# An antibody Fv against the tryptophan loop of a DUF3630 protein

A loop tryptophan sits at the heart of this site, with a leucine, a cysteine and two glutamates close by in the sequence. The target is a DUF3630 family protein from Alteromonadaceae, and the binder is an antibody Fv. Every structure and binding outcome here is a model's prediction, and nothing is measured in an assay.

Target: MQNLTKEDIQQHAVVNEQSVEIRVALPLTPLKTQQWAEKFCGLFDFKLSETDWGADRFQAVITANKGDTDLQCMLCIEWLCEAIWLEPIGTQQSPSIILNYLIQQ

Starting Fv: VH: EVQLVQSGAEVKKPGSSVKVSCKASGGSFDSSAFSWVRQAPGQGLEWMGAIILFFGSANYAQKFQGRVTITADESTSTAYMELSSLRSEDTAVYYCARKILGLGKLSYWGQGTLVTVSS VL: NFMLTQPHSVSESPGKTVTISCTRSSGKITHSRIQWYQQRPGSAPTTVIYEDDKRPSGVPDRFSGSIDSSSNSASLTISGLKTEDEADYYCQSYPRGRSAIIFGGGTKLTVL

A model of the two together, with the target as the first chain:
């Protein structure tokens, strides 16, 4: 795995209408993908659960319960389009809330 | 240097099958996505499907689901596309296109394979 | 899925500038990266723009790509037109969440 850092994620995270896109290099094997997801979650104090694999995608539920923060989102990685993004889960979440959480860590 | 060399032109009868090969050289084969794209005479580019090698399975355009099979053989660095139940409207040039996965990477195209379906 | 709509043909004189549009029918153009391919008669396509606005090595800087989120479109602009630019041009998208590749219908560029 490349040197994934908190700063790199923060510099390349952007709100895109329905999600927070993270514009960094994708992991290029199933093992590296699992490692990437675990590293990302460790950097931002997410708990990783409910991993699921499709023919062209990985997704997982990630949660943060830190102070007054109660955040749940879907981490998605898709290889044909070469994208990593976070989708809000639930009616009280928004992409702006997710981005603010990432930046403040 | 990345190169893609496809198998030669074929003439097929309706109802038969065709399998086109695409031999890749250069770059990391296992971190590639291979797409198959066809072009009927005088027409535009039509995506048929793709395989991402580390998954070992393919996604297909709905129009071709059930008739197309896309595979790869890592030992020979070759991707394949097989199209069954051929009809005259399947007459086209068939291209393989390889994207080496990673930001800043280009797609590379094979030279094309003409498949003619005629009685 | 969605469509990428291009004009069927465009023409312009040598030395002038042409812009070829590529409009996404549903969803946001910014949800995917846009490639542009040039195809001369009898040849395989070649990339002239990738990732919206990047040029491969060997492609002249008179080729440029852009995205306009307000019109939900991508554009290929060719300045200083040369007769060798006469070709078919295709836009292409890797739409997020679709596990698919979408091509525009293609545009024939004539340099008169």
């Amino acid at each position: 795995m490349q040197n994934l850092t908190k700063e790199d994620i923060q510099q390349h995270a952007v709100v895109n209408e329905q999600s927070v896109e993270i514009r960094v290099a994708l992991p290029l094997t199933p093992l590296k993908t699992q490692q990437w997801a675990e590293k990302f979650c460790g950097l931002f104090d997410f708990k990783l659960s409910e991993t699921d694999w499709g023919a062209d995608r990985f997704q997982a539920v990630i949660t943060a319960n830190k102070g007054d923060t109660d955040l749940q989102c879907m981490l998605c990685i898709e290889w044909l389009c070469e994208a990593i993004w976070l989708e809000p889960i639930g009616t009280q979440q928004s992409p702006s809330i997710i981005l603010n959480y990432l930046i403040q860590q | 240097e990345v190169q893609l060399v496809q198998s030669g032109a074929e003439v097929k009868k309706p109802g038969s099958s065709v399998k086109v090969s695409c031999k890749a050289s250069g770059g990391s084969f296992d971190s590639s996505a291979f797409s198959w794209v066809r072009q009927a005479p005088g027409q535009g580019l039509e995506w048929m499907g793709a395989i991402i090698l580390f998954f070992g399975s393919a996604n297909y355009a709905q129009k071709f689901q059930g008739r197309v099979t896309i595979t790869a053989d890592e030992s020979t660095s070759t991707a394949y596309m097989e199209l069954s139940s051929l009809r005259s409207e399947d007459t086209a040039v068939y291209y393989c296109a390889r994207k080496i996965l990673g930001l800043g990477k280009l797609s590379y195209w094979g030279q094309g394979t003409l498949v003619t379906v005629s009685s | 899925n969605f469509m990428l709509t291009q004009p069927h043909s465009v023409s312009e004189s040598p030395g002038k500038t042409v812009t070829i549009s590529c409009t996404r029918s549903s969803g946001k153009i910014t949800h995917s990266r846009i490639q542009w391919y040039q195809q001369r008669p009898g040849s395989a396509p070649t990339t002239v723009i990738y990732e919206d606005d990047k040029r491969p090595s060997g492609v002249p800087d008179r080729f440029s790509g852009s995205i306009d989120s307000s019109s939900n479109s991508a554009s290929l602009t060719i300045s200083g037109l040369k007769t060798e630019d006469e070709a078919d041009y295709y836009c292409q998208s890797y739409p997020r969440g679709r596990s698919a590749i979408i091509f525009g219908g293609g545009t024939k560029l004539t340099v008169l």

Numbering runs sequentially along each chain, not by an antibody scheme. Binder residues are labelled heavy-chain or light-chain, and all other numbered residues are the target's. Each trial edits the reference, meaning the best design so far, and is compared with it.

## CDR-H3 at Glu82 and the flank of CDR-H2

Trial 1 is heavy-chain K99R in CDR-H3, where the lysine forms a salt bridge with Glu82. Predicted affinity is higher, and this becomes the reference. Arginine keeps the bridge and adds a hydrogen bond to the Leu80 backbone, probably because its broad guanidinium group can serve two partners. Heavy-chain Lys105 also picks up Cys81, while the light chain loses some hydrogen bonds.

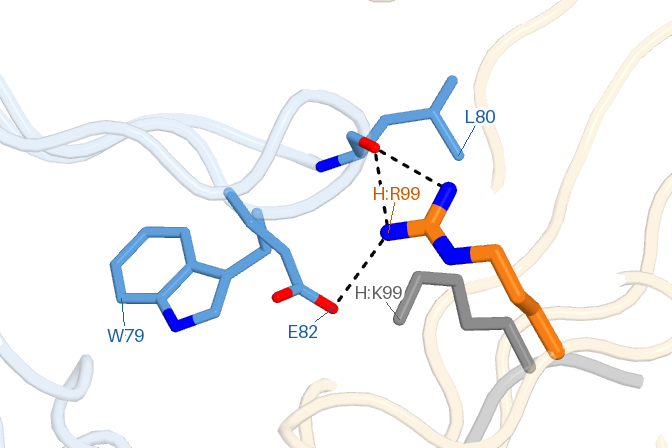
Heavy-chain K99R beside Trp79, Leu80 and Glu82, with the old side chain gray, the new one orange and target residues blue. The close-ups each come from a single predicted structure, whose polar contacts are dashed; the text follows the consensus of the predictions, so the two can differ.

Trial 2, heavy-chain R99L, replaces the arginine that holds Glu82 and the Leu80 backbone. Predicted affinity is lower. Leucine only grazes Leu80 and can make neither polar interaction, which likely accounts for the loss.

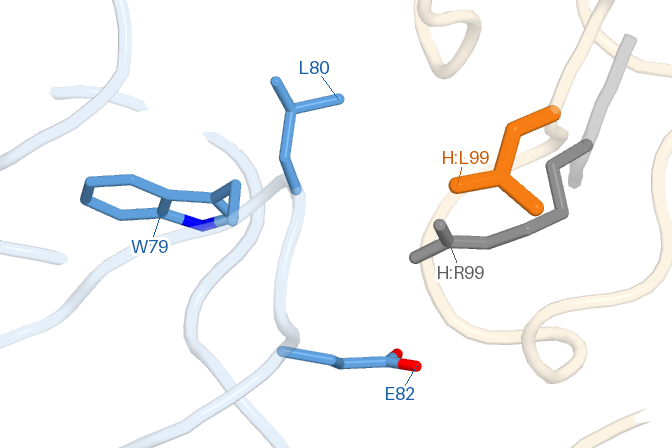
Heavy-chain R99L with Trp79, Leu80 and Glu82.

In trial 3, heavy-chain A58W enlarges a CDR-H2 alanine that just brushes Ala55. The result is lower predicted affinity. Tryptophan makes no better contact, and light-chain Arg96 loses its packing against Glu17, but the contacts offer no clear cause.

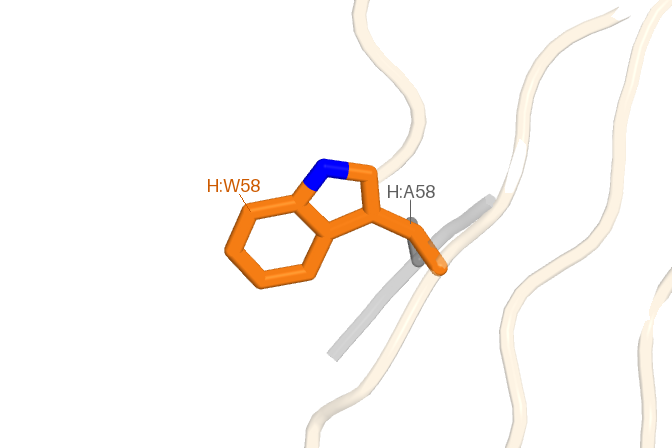
Heavy-chain A58W, with no target residue near enough to draw.

Trial 4 tests heavy-chain R99H, again at the arginine bonded to Leu80 and Glu82. Predicted affinity comes out lower. Histidine makes only faint contact with both. Being shorter and mostly neutral, it is probably a poor partner for the carboxylate, and the reference keeps arginine.

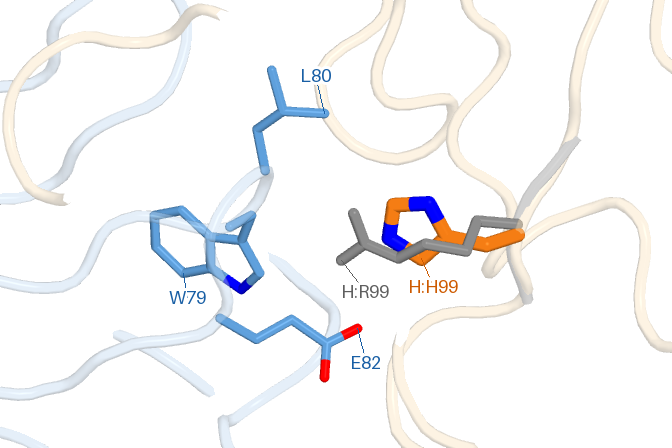
Heavy-chain R99H with Trp79, Leu80 and Glu82.

## Heavy-chain loops around Leu28 and Glu82

Trial 5 is heavy-chain F54I, at a CDR-H2 phenylalanine resting against Leu28, Thr29 and Trp79. Predicted affinity is about the same, so phenylalanine stays. Isoleucine covers those residues and Pro30 too, suggesting that this patch accepts a nonpolar side chain without a ring.

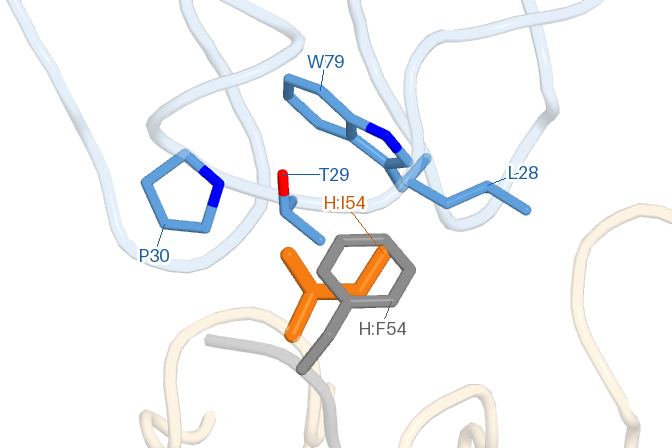
Heavy-chain F54I with Leu28, Thr29, Pro30 and Trp79.

Heavy-chain G102S, trial 6, alters a CDR-H3 glycine whose backbone hydrogen-bonds to Glu82. This gives lower predicted affinity. Serine loses that bond and only skims Leu28, while heavy-chain Leu101 comes off Glu82. Heavy-chain Lys105 gains a salt bridge to Glu82, apparently too little compensation. Glycine may permit the loop shape that the backbone bond needs.

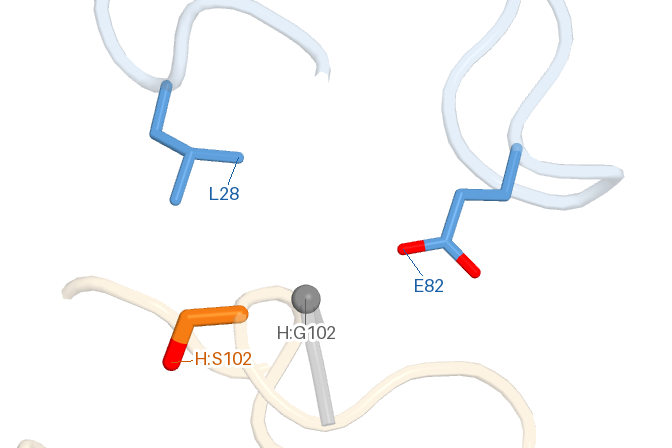
Heavy-chain G102S with Leu28 and Glu82.

Trial 7 makes heavy-chain G104L in the same loop, at a glycine in marginal contact with Glu82. Predicted affinity is lower, so both glycines remain. Leucine finds no stable partner, and heavy-chain Lys105 loses its hydrogen bond and packing with Cys81. The added bulk plausibly shifts the loop, at a cost that extra contacts from heavy-chain Arg99 do not repay.

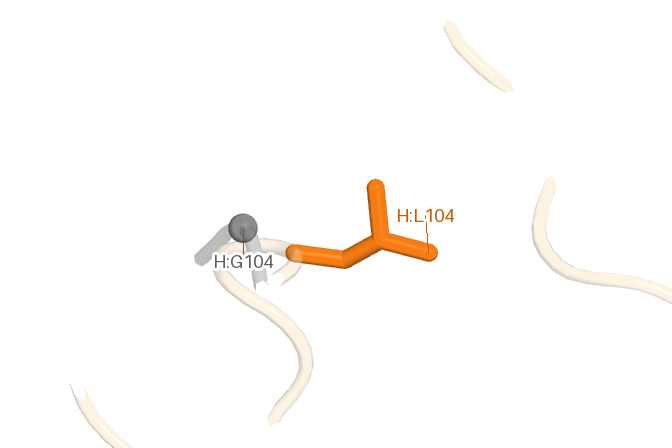
Heavy-chain G104L, with no target residue within drawing range.

## The Ala55–Asp56 loop and the Glu17 edge

Trial 8 is heavy-chain N59F, at a CDR-H2 asparagine that lightly touches Ala55 and Asp56. Predicted affinity is higher, and the edit joins the reference. Phenylalanine lies against both residues and reaches Leu80. The ring likely fills space that asparagine leaves open, outweighing the loss of heavy-chain Ala50's packing with Leu80 and of a hydrogen bond from light-chain Ser99 to Glu78.

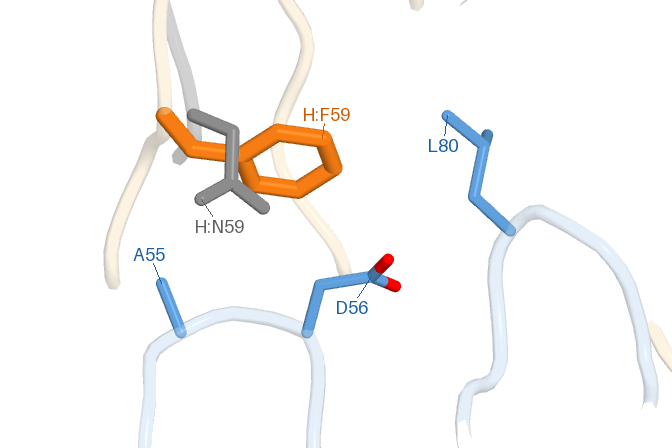
Heavy-chain N59F with Ala55, Asp56 and Leu80.

In trial 9, light-chain H31S replaces a CDR-L1 histidine that sits against Glu17 and hydrogen-bonds to it. Predicted affinity is essentially unchanged, and histidine stays. Serine makes both kinds of contact, so a small polar group seems sufficient. New contacts elsewhere, including a salt bridge from light-chain Arg24 to Glu17, bring no net gain.

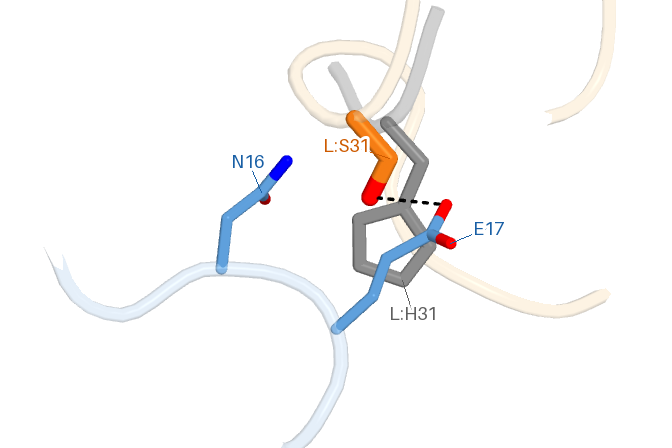
Light-chain H31S with Asn16 and Glu17.

## The CDR-H2 tip at Trp53 and Trp79

Trial 10, heavy-chain F55H, changes a phenylalanine that contacts Pro30, Trp53 and Trp79. Predicted affinity holds level, and the edit is not kept. Histidine retains both tryptophans, trades Pro30 for Ala55 and hydrogen-bonds to the Gly54 backbone. That bond may roughly offset the cost of burying a more polar ring.

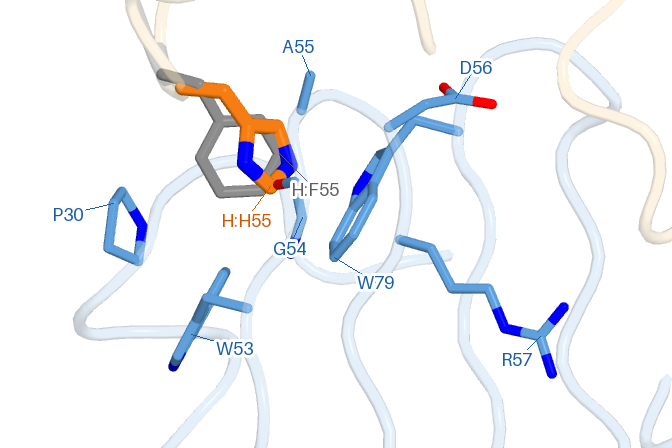
Heavy-chain F55H with target residues including Pro30, Trp53, Gly54, Ala55 and Trp79.

Trial 11 is heavy-chain S57G, at a serine in slight contact with Ala55. There is no real change in predicted affinity, so serine remains. Glycine touches Ala55 just as lightly, suggesting that the hydroxyl contributes little.

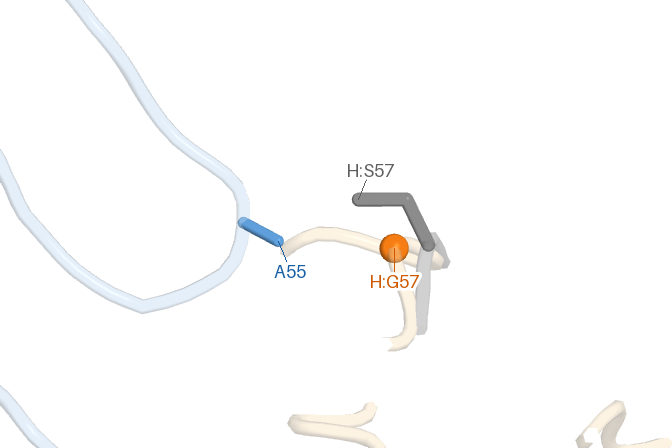
Heavy-chain S57G with Ala55.

With heavy-chain F55L, trial 12 returns to the phenylalanine against Pro30, Trp53 and Trp79. Predicted affinity is higher, making this the new reference. Leucine keeps both tryptophans and contacts Asp56 in place of Pro30. A compact, branched hydrophobe may fit here better than either flat ring.

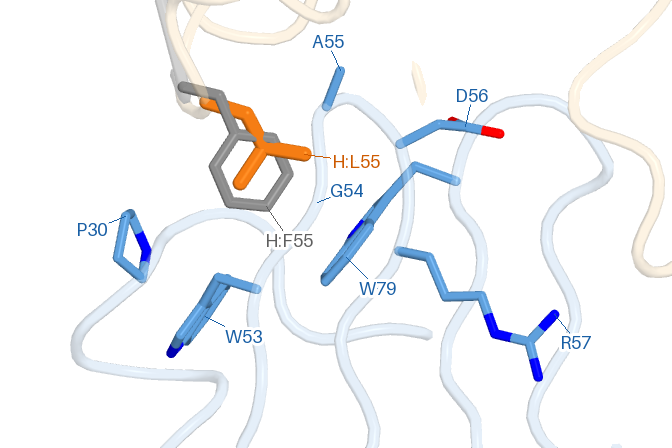
Heavy-chain F55L with target residues including Pro30, Trp53, Asp56 and Trp79.

Trial 13, heavy-chain F54Y, adds a hydroxyl to the ring now covering Leu28, Thr29, Pro30 and Trp79. The variant has lower predicted affinity. Tyrosine keeps only Leu28 and Trp79, and neighbouring heavy-chain Leu55 loses Trp53 and Asp56. Since isoleucine is tolerated, the likely trouble is the extra length and polarity displacing the loop tip.

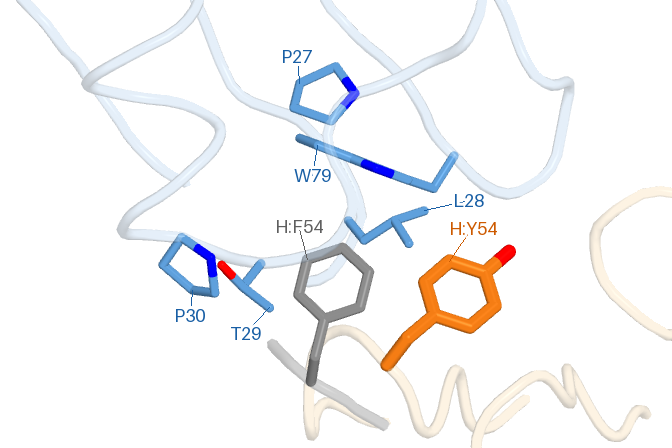
Heavy-chain F54Y with Pro27, Leu28, Thr29, Pro30 and Trp79.

## Heavy-chain contacts at Glu82 and Asp56

Trial 14 is heavy-chain R99W, at the arginine linking Glu82 and the Leu80 backbone. Predicted affinity is lower than the reference's. Tryptophan leans on Leu80 but makes neither polar bond, and heavy-chain Leu101 loses Trp79 and Glu82. Nonpolar packing seems unable to replace the charge pair.

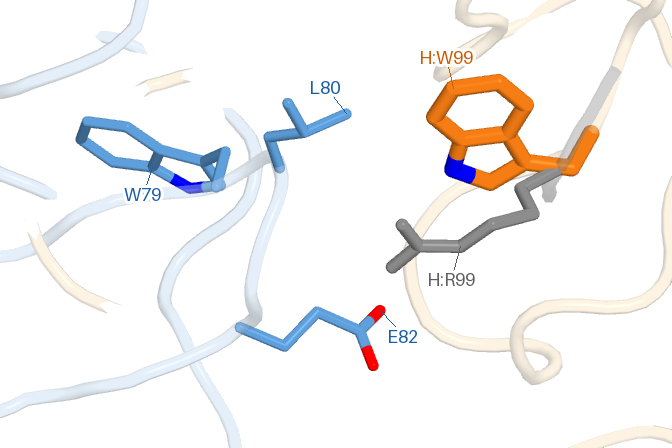
Heavy-chain R99W with Trp79, Leu80 and Glu82.

In trial 15, heavy-chain L55D replaces the leucine nestled against Trp53, Asp56 and Trp79. Predicted affinity is far lower, and leucine stays. Aspartate loses both tryptophans and scarcely reaches Gly54 and Asp56. It probably pays twice, by giving up hydrophobic contact and by bringing a negative charge near Asp56.

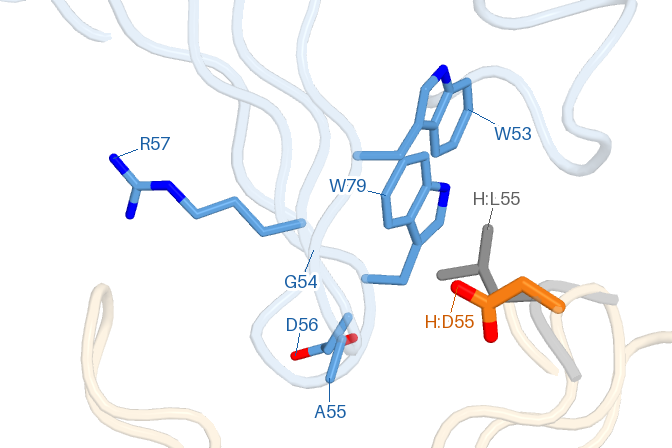
Heavy-chain L55D with target residues including Trp53, Gly54, Asp56 and Trp79.

## CDR-L3 along Glu78 to Cys81

Trial 16 makes light-chain R98Y, at an arginine that only grazes Glu78. Predicted affinity is about the same, and the reference stands. Tyrosine is equally peripheral, which may explain the tolerance, although other light-chain residues lose polar contacts with Glu17 and Glu78.

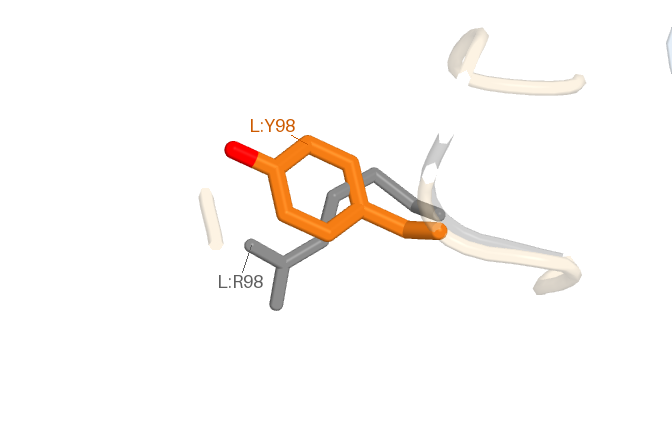
Light-chain R98Y, with no target residue close enough to show.

Trial 17, light-chain Y94I, changes a tyrosine lying against Leu80 and Cys81. Predicted affinity hardly moves, so tyrosine stays. Isoleucine covers the same pair, and light-chain Ile101 gains Leu80, while hydrogen bonds to Glu17 and Glu78 are lost elsewhere. Nonpolar bulk appears to be enough here.

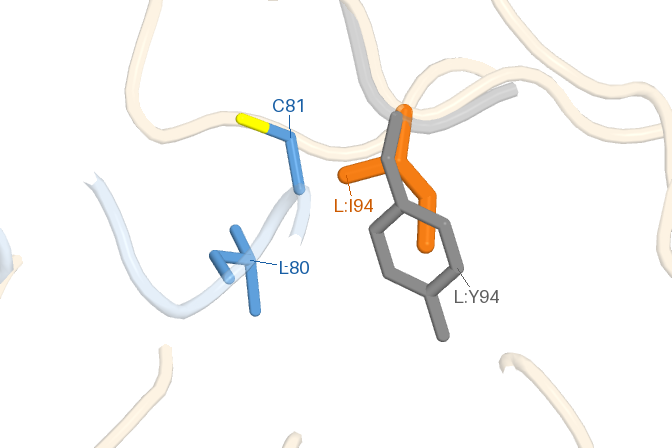
Light-chain Y94I with Leu80 and Cys81.

## The whole interface

The best design is the reference from trial 12, carrying heavy-chain F55L/N59F/K99R. Its predicted affinity is far higher than the starting Fv's, and its interface is modelled with confidence.

Final Fv: VH: EVQLVQSGAEVKKPGSSVKVSCKASGGSFDSSAFSWVRQAPGQGLEWMGAIILFLGSAFYAQKFQGRVTITADESTSTAYMELSSLRSEDTAVYYCARRILGLGKLSYWGQGTLVTVSS VL: NFMLTQPHSVSESPGKTVTISCTRSSGKITHSRIQWYQQRPGSAPTTVIYEDDKRPSGVPDRFSGSIDSSSNSASLTISGLKTEDEADYYCQSYPRGRSAIIFGGGTKLTVL

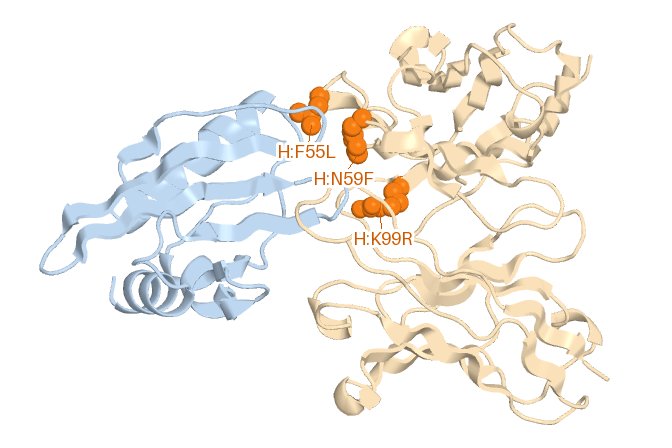
The final complex, with the target pale blue, the binder pale orange and the side chains of heavy-chain F55L/N59F/K99R as orange spheres.

Around Trp79, the predictions favor a nonpolar CDR-H2 face. That means phenylalanine or isoleucine at heavy-chain 54, leucine at heavy-chain 55 against the two tryptophans, and phenylalanine at heavy-chain 59 reaching Leu80. At Glu82, they favor a long, positive side chain at heavy-chain 99, with arginine ahead of lysine, and glycines at heavy-chain 102 and 104.

Light-chain 31, 94 and 98 and heavy-chain 57 each tolerate the one edit tried. Light-chain Arg96 forms modelled salt bridges with Glu17 and Glu21, and light-chain Gly97 and Ser99 hydrogen-bond to Glu78, but no trial tests their importance directly.

The predictions argue most strongly against aspartate at heavy-chain 55. They also disfavor removing the charge at heavy-chain 99, placing tyrosine at heavy-chain 54 or serine at heavy-chain 102, and adding bulk that finds no target surface, as at heavy-chain 58 and 104.